# Single substitutions in a minibinder designed against ZapA

Target, cell division protein ZapA from Lachnospiraceae: MSSKNTVTVVIGGKVTTLSGYESEEYLQRVAAYLNHKMNELSEIKGWNRMTAELKNTLLALNIADDYFKARNQAEVFDEDLQNKDKELYELKQQIVELQMELDELTSPDELPSGKDKYKSSRNH

Starting minibinder, 66 residues: MSDDDRDREVRRMGRLLLEEFRRIVRDNGLDPSDPDDRRQIEALRDAMITFFREYAESLRRARARR

Modelled complex:
């Protein structure tokens, strides 16, 4: 016997039976999202006078809009992560350069005249 | 996607939305002179424009999947 999850949900005040391989929790979240969107749209003046086709079209456009907004925000966030990685790499390069200069300046051995600051000669 | 491919797709979606806008207004008998019908026409227009802007932006950002 093939097993699917069968879930009874309420969508727009209508009892609906959903079947699929998704979890019951997921299917309930989908129903809740749809009900939230319908409730927001119901605040439009004249909503109760709209045909079913117009109501469904507005709902579909709002869902598609939410999808592309979320996708666009995810793409902006990913670009920001790449920029932060580049900034970290550049900072690490600057730290290495400064460390090398400090190491040269801390060399204990120099000539009495001091003309060659980077000459290194050390007693061990 | 090339710049020409993106432009072509954006034009395709724009034409589709305009065709659906005209069809819905016609098939539902909406009259812009009637204040109640006008509000419905404006709600449809605003929803289509908002979607179209986000859709077009998604195509512009397609290479951002890097």
């Amino acid at each position: 016997m093939s097993s699917k999850n069968t879930v009874t949900v309420v969508i727009g005040g209508k009892v609906t039976t959903l079947s699929g391989y998704e979890s019951e929790e997921y299917l309930q979240r989908v129903a809740a999202y749809l009900n939230h969107k319908m409730n927001e749209l119901s605040e439009i003046k004249g909503w109760n006078r709209m045909t079913a086709e117009l109501k469904n079209t507005l709902l579909a456009l709002n869902i598609a809009d939410d999808y592309f907004k979320a996708r666009n925000q995810a793409e902006v966030f990913d670009e920001d992560l790449q920029n932060k990685d580049k900034e970290l790499y550049e900072l690490k390069q600057q730290i290495v350069e400064l460390q090398m200069e400090l190491d040269e300046l801390t060399s204990p051995d120099e000539l009495p005249s001091g003309k060659d600051k980077y000459k290194s000669s050390r007693n061990h | 996607m090339s710049d020409d491919d993106r432009d072509r797709e954006v034009r395709r979606m724009g034409r589709l939305l305009l065709e659906e806008f005209r069809r819905i207004v016609r098939d539902n008998g909406l009259d812009p002179s009637d204040p109640d019908d006008r509000r419905q026409i404006e709600a449809l227009r605003d929803a289509m424009i908002t979607f179209f802007r986000e859709y077009a932006e998604s195509l512009r950002r397609a290479r951002a999947r890097r």

The site on ZapA ran from Ile44 to Glu79 and was mostly helical, with loop residues near its beginning. It combined nonpolar side chains, such as Leu54, Leu61 and Phe68, with charged and polar ones, such as Arg49, Glu53, Asp65 and Asn72. All structures and outcomes below were computed, and no affinity was measured.

Each mutant carried one substitution relative to the best design so far, called the baseline. The first baseline was the starting minibinder, which could not be placed on the target with confidence.

## 1. Q40I

Q40I, in the binder's second helix, lowered predicted affinity. It exchanged a polar amide for a branched hydrocarbon. Neither design had a reliable binding mode, so no contact could account for the decline, and Gln40 was retained.

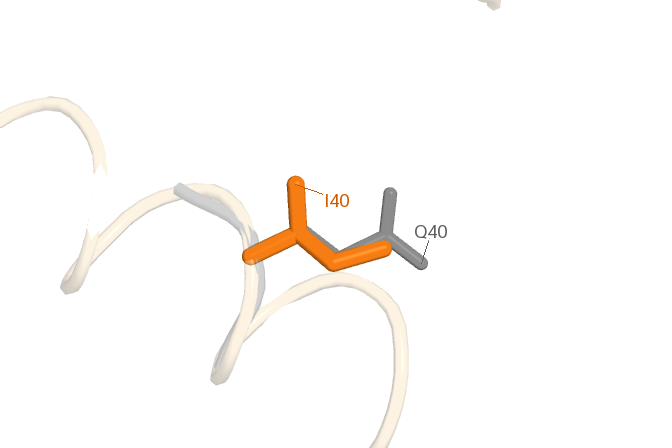
Q40I with the old binder overlaid on the new pose, the old side chain in gray and the new in orange; target residues, blue in these close-ups, are too distant to appear. In every panel, a dashed line is a polar contact in that particular model; the text follows the consensus of the predictions, so the two can differ.

## 2. R61E

Predicted affinity was lower with R61E, a charge reversal late in the second helix. The binder's position remained uncertain, leaving no structural explanation. The baseline kept Arg61.

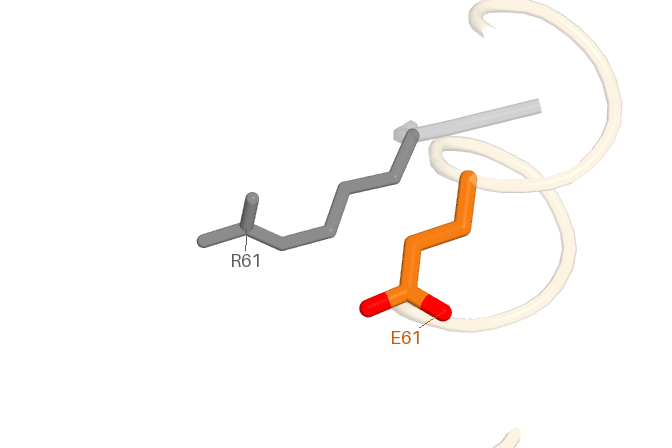
R61E with the old binder overlaid on the new pose and no target residue near enough to draw.

## 3. A64G

A64G left predicted affinity essentially unchanged. Glycine generally favors a helix less than alanine does, but no cost was evident near the end of the second helix. The complex was still poorly defined, and the substitution was not adopted.

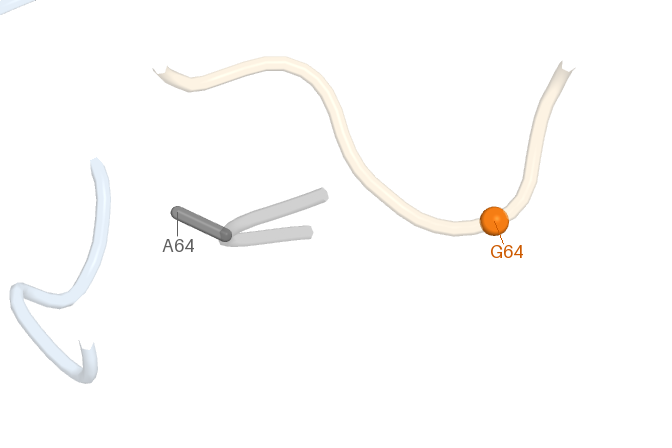
A64G with the old binder overlaid on the new pose and no target residue within drawing range.

## 4. R39M

The R39M mutant had about the same predicted affinity as the baseline. Trading a positive charge for a flexible nonpolar side chain in the second helix did not settle the binder on the target. Arg39 stayed.

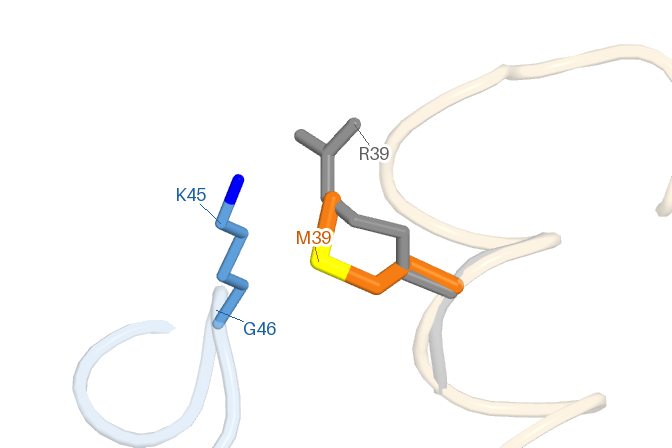
R39M with target Lys45 and Gly46, the old binder overlaid on the new pose.

## 5. E54S

With E54S, predicted affinity was higher, and the binder took up a well-defined position for the first time. Ser54, in the second helix, hydrogen-bonded to target Asp65 and also formed a backbone hydrogen bond with target Asn72. A glutamate in that position would have brought a longer, negatively charged side chain toward Asp65. Serine plausibly relieved both crowding and repulsion while offering the carboxylate a hydrogen-bond donor. This mutant became the baseline.

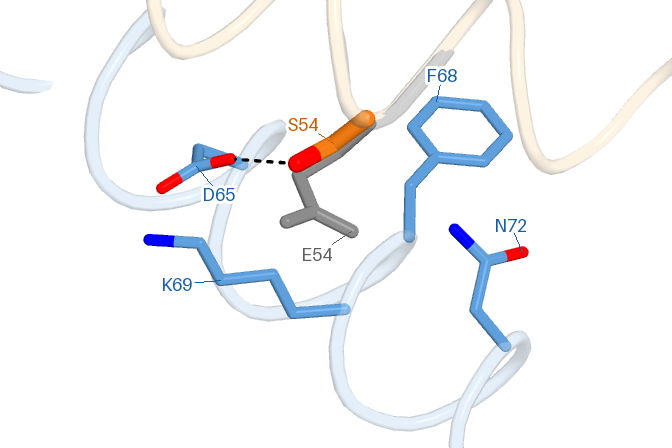
E54S with target Asp65, Phe68, Lys69 and Asn72, the old binder overlaid on the new pose.

## 6. R65A

R65A made no appreciable difference to predicted affinity. Binder Arg65, at the end of the second helix, had rested against target Glu75, whereas alanine made no lasting contact. That peripheral interaction apparently contributed little, and the baseline was left as it was.

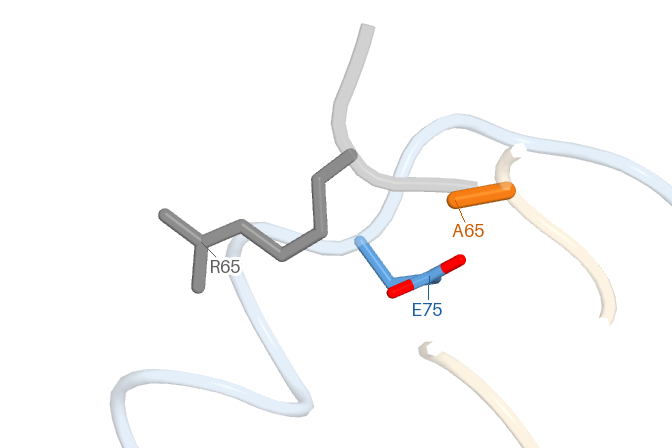
R65A beside target Glu75.

## 7. I24L

Predicted affinity was higher for I24L, in the first helix. Ile24 had touched target Thr57; Leu24 kept that contact and also lay against target Glu53. Leucine branches one carbon farther from the backbone than isoleucine, which may have fitted this surface better, and it is more favorable in a helix. The binder also moved on the target, so the gain may not have been purely local. I24L was carried forward alongside E54S.

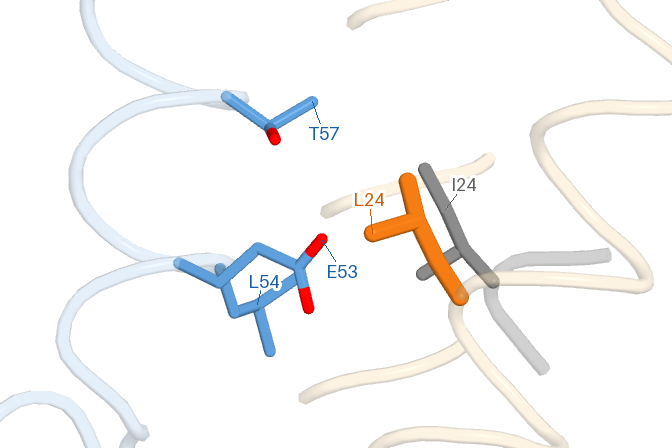
I24L with target Glu53, Leu54 and Thr57.

## 8. D36E

D36E gave a predicted affinity comparable to the baseline's. Asp36, early in the second helix, had both packed against target Arg49 and formed a salt bridge with it. The longer glutamate preserved only the salt bridge, suggesting that the charge pair tolerated either length. Asp36 was retained.

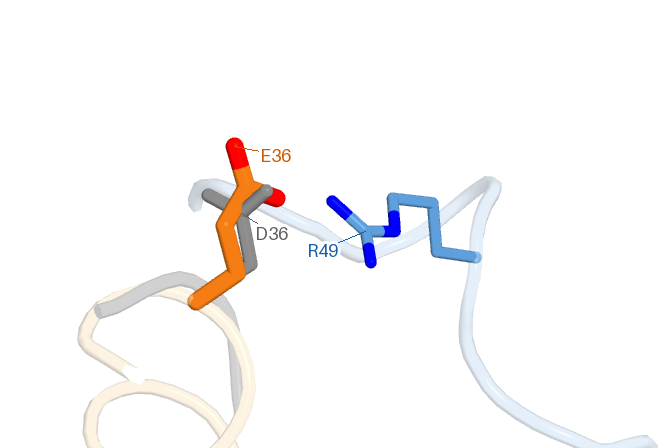
D36E beside target Arg49.

## 9. F51L

For F51L, predicted affinity held roughly steady. Phe51, midway along the second helix, had covered target Leu61, Ala64, Asp65 and Phe68. The smaller leucine kept all of these except Leu61, which binder Met48 now contacted. That compensation may explain why the aromatic ring was dispensable, but the mutant offered no advantage and was set aside.

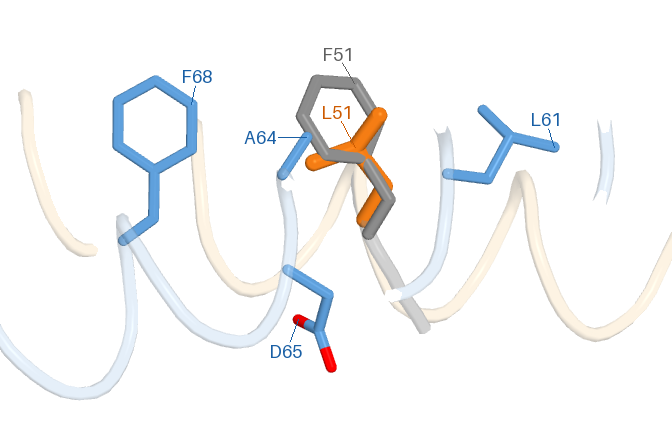
F51L with target Leu61, Ala64, Asp65 and Phe68.

## 10. Q40D

Little changed in predicted affinity with Q40D. Like glutamine, Asp40 lay against target Met50 and Leu54, and it added a salt bridge to target Arg49. However, binder Asp36 lost its own bridge to that arginine, forming a backbone hydrogen bond instead, and binder Arg39 came close to Arg49's positive charge. Binder Met48 gained contact with target Leu61, while binder Ala43 lost target Ile44. The new salt bridge thus seemed to replace an existing one, with gains and losses balancing. Gln40 remained.

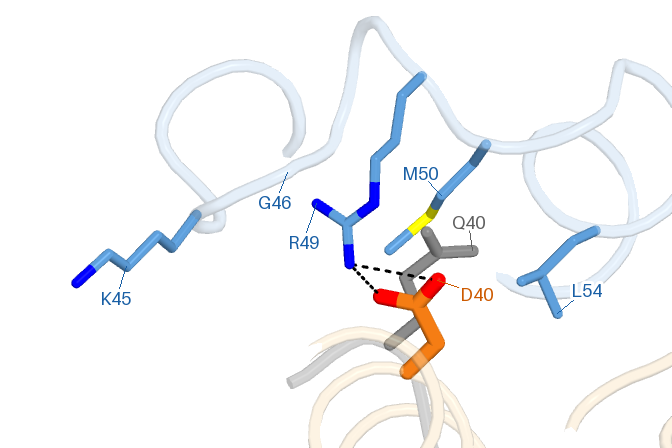
Q40D with target Lys45, Gly46, Arg49, Met50 and Leu54.

## 11. N28Y

The N28Y mutant had a far lower predicted affinity. Asn28, at the end of the first helix, had hydrogen-bonded to target Thr51 and Glu53 while fitting against Thr51. With tyrosine, the binder could no longer be positioned reliably. The bulky ring probably could neither occupy the same space nor reproduce the amide's hydrogen bonds. The substitution was rejected.

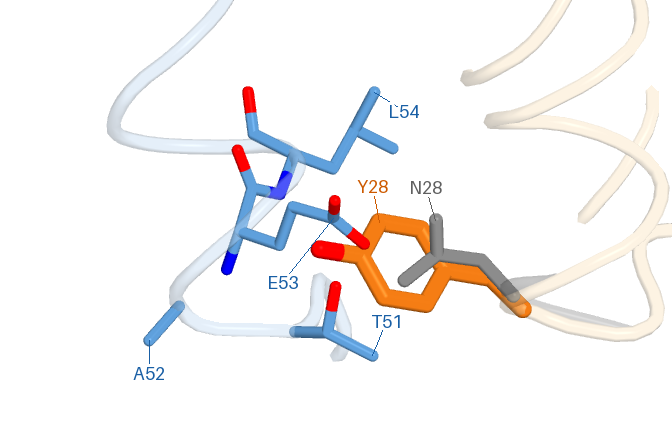
N28Y with target Thr51, Ala52, Glu53 and Leu54, the mutant overlaid on the earlier design's pose.

## 12. R23W

R23W resulted in lower predicted affinity. Arg23, in the first helix, had formed a salt bridge with target Glu53, but tryptophan found no consistent partner. The binder moved, bringing its Asp27 near Glu53. An attraction was therefore lost and a likely repulsion introduced, either of which could have contributed. The baseline kept its arginine.

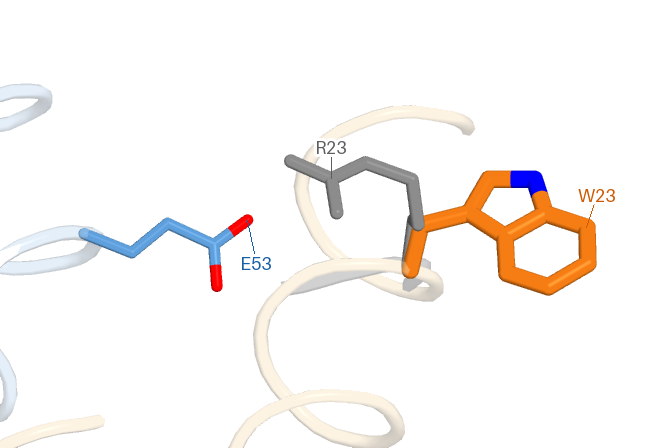
R23W beside target Glu53.

## 13. S54K

Predicted affinity was much lower with S54K. Lysine replaced serine's hydrogen bond to target Asp65 with a salt bridge, leaned on target Lys69 and kept the backbone hydrogen bond to target Asn72, but the binder was displaced. The long side chain may have been hard to accommodate, particularly beside the positive Lys69. Serine had now outperformed both glutamate and lysine, suggesting that small size mattered more here than a complementary charge. Ser54 was kept.

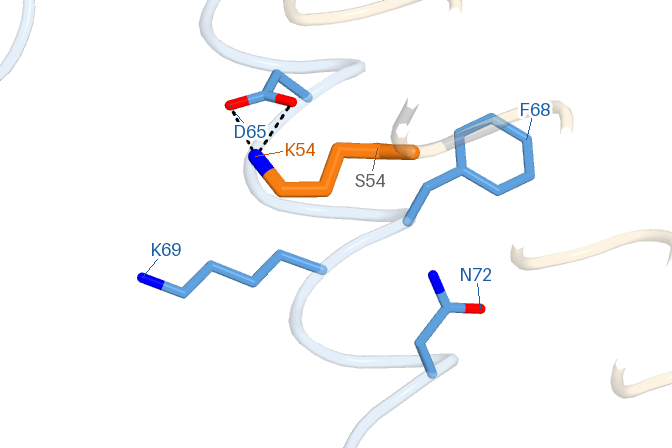
S54K with target Asp65, Phe68, Lys69 and Asn72, the old binder overlaid on the new pose.

## 14. N28Q

N28Q yielded a lower predicted affinity than the baseline. Glutamine reproduced asparagine's hydrogen bonds to target Thr51 and Glu53 and its packing against Thr51, but the binder sat differently. Binder Asp7 and Val10 reached target Gln94, through a hydrogen bond and packing respectively, while binder Asp3 approached the similarly charged target Glu87. The extra methylene may have preserved the local bonds at the expense of the overall fit. Asn28 stayed, the shortest of the side chains tried there.

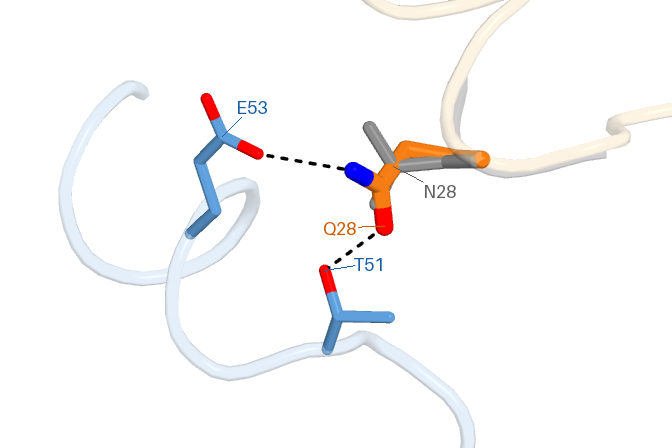
N28Q with target Thr51 and Glu53, the old binder overlaid on the new pose.

## 15. R23Y

The R23Y mutant was lower in predicted affinity. Tyrosine hydrogen-bonded to target Glu53 in place of arginine's salt bridge. As the binder repositioned, its Val10 met target Gln94 and its Leu18 met target Leu98 and Glu101, but its Arg61 lost a salt bridge to target Glu79. Together with R23W, this suggested that Glu53 was better served by a flexible, positive partner than by an aromatic one, even one that hydrogen-bonded to it. Arg23 was again retained.

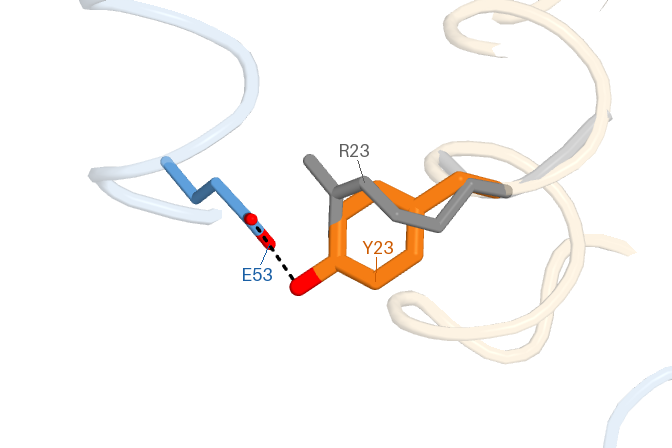
R23Y beside target Glu53, the old binder overlaid on the new pose.

## 16. L18R

L18R gave a higher predicted affinity. Neither leucine nor arginine at this first-helix position touched the target persistently. Binder Met48 gained contact with target Leu61, but that had also happened with F51L and Q40D without a net benefit, so the contacts did not clearly explain the result. Replacing a possibly exposed hydrocarbon with a charged side chain may have suited the binder itself. L18R joined the baseline.

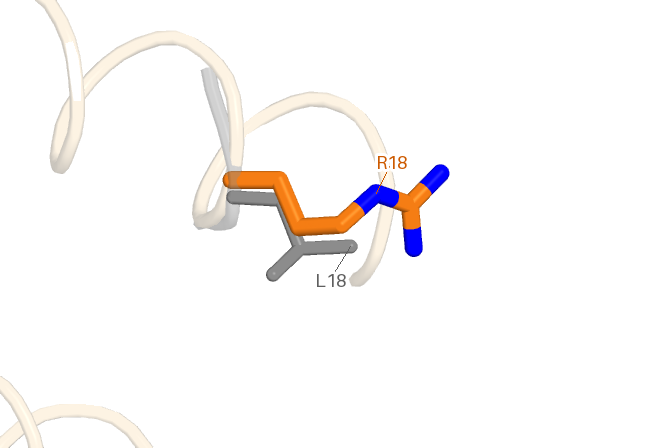
L18R, with no target residue close enough to draw.

## 17. I49E

Predicted affinity was higher with I49E, in the second helix. Neither Ile49 nor Glu49 made a sustained contact with ZapA, so the interface offered no direct explanation. Glutamate may simply have been better suited to a position facing solvent. The substitution was adopted.

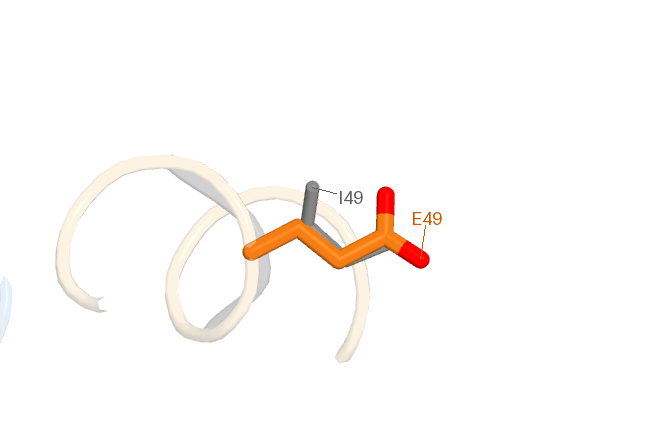
I49E, with no target residue near enough to appear.

## The final design and what ZapA favored

The best design combined L18R, I24L, I49E and E54S. It had a confidently modelled interface and a far higher predicted affinity than the starting minibinder.

Final minibinder: MSDDDRDREVRRMGRLLREEFRRLVRDNGLDPSDPDDRRQIEALRDAMETFFRSYAESLRRARARR

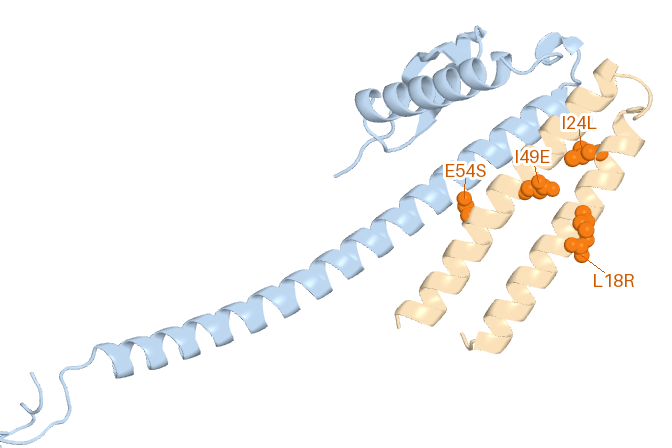
The final complex, with ZapA in pale blue, the binder in pale orange and the side chains that differ from the start as orange spheres.

The predictions favored closely fitted polar contacts on either side of a largely nonpolar stretch. On one side, target Thr51, Glu53 and Thr57 received the first helix, preferring a short amide at binder position 28, a positive side chain at 23 and leucine over isoleucine at 24. On the other, target Asp65 and Asn72 favored a small hydrogen-bonding residue, serine, at binder position 54.

The second helix supplied the packing between these points. Binder Gln40, Ala43 and Leu44 met target Met50, Ile44 and Leu54, respectively. Binder Ala47, Met48 and Phe51 covered target Leu61, and binder Phe51, Tyr55 and Ser58 lay against target Phe68. Most of these positions were not varied, although position 51 accepted either phenylalanine or leucine. At the margins, either acidic residue at binder position 36 paired with target Arg49, binder Glu57, Ser58 and Arg61 gathered around target Asn72, and binder Arg65 could be shortened without evident cost. Away from the interface, charged residues were preferred to hydrophobic ones at binder positions 18 and 49, for reasons that remained uncertain.

The predictions argued against aromatic residues at binder position 23, side chains larger than asparagine at 28, and long residues of either charge at 54. They also cautioned against pursuing a salt bridge for its own sake: a new one brought no benefit when it supplanted another, and came with a large loss in predicted affinity when the binder was displaced.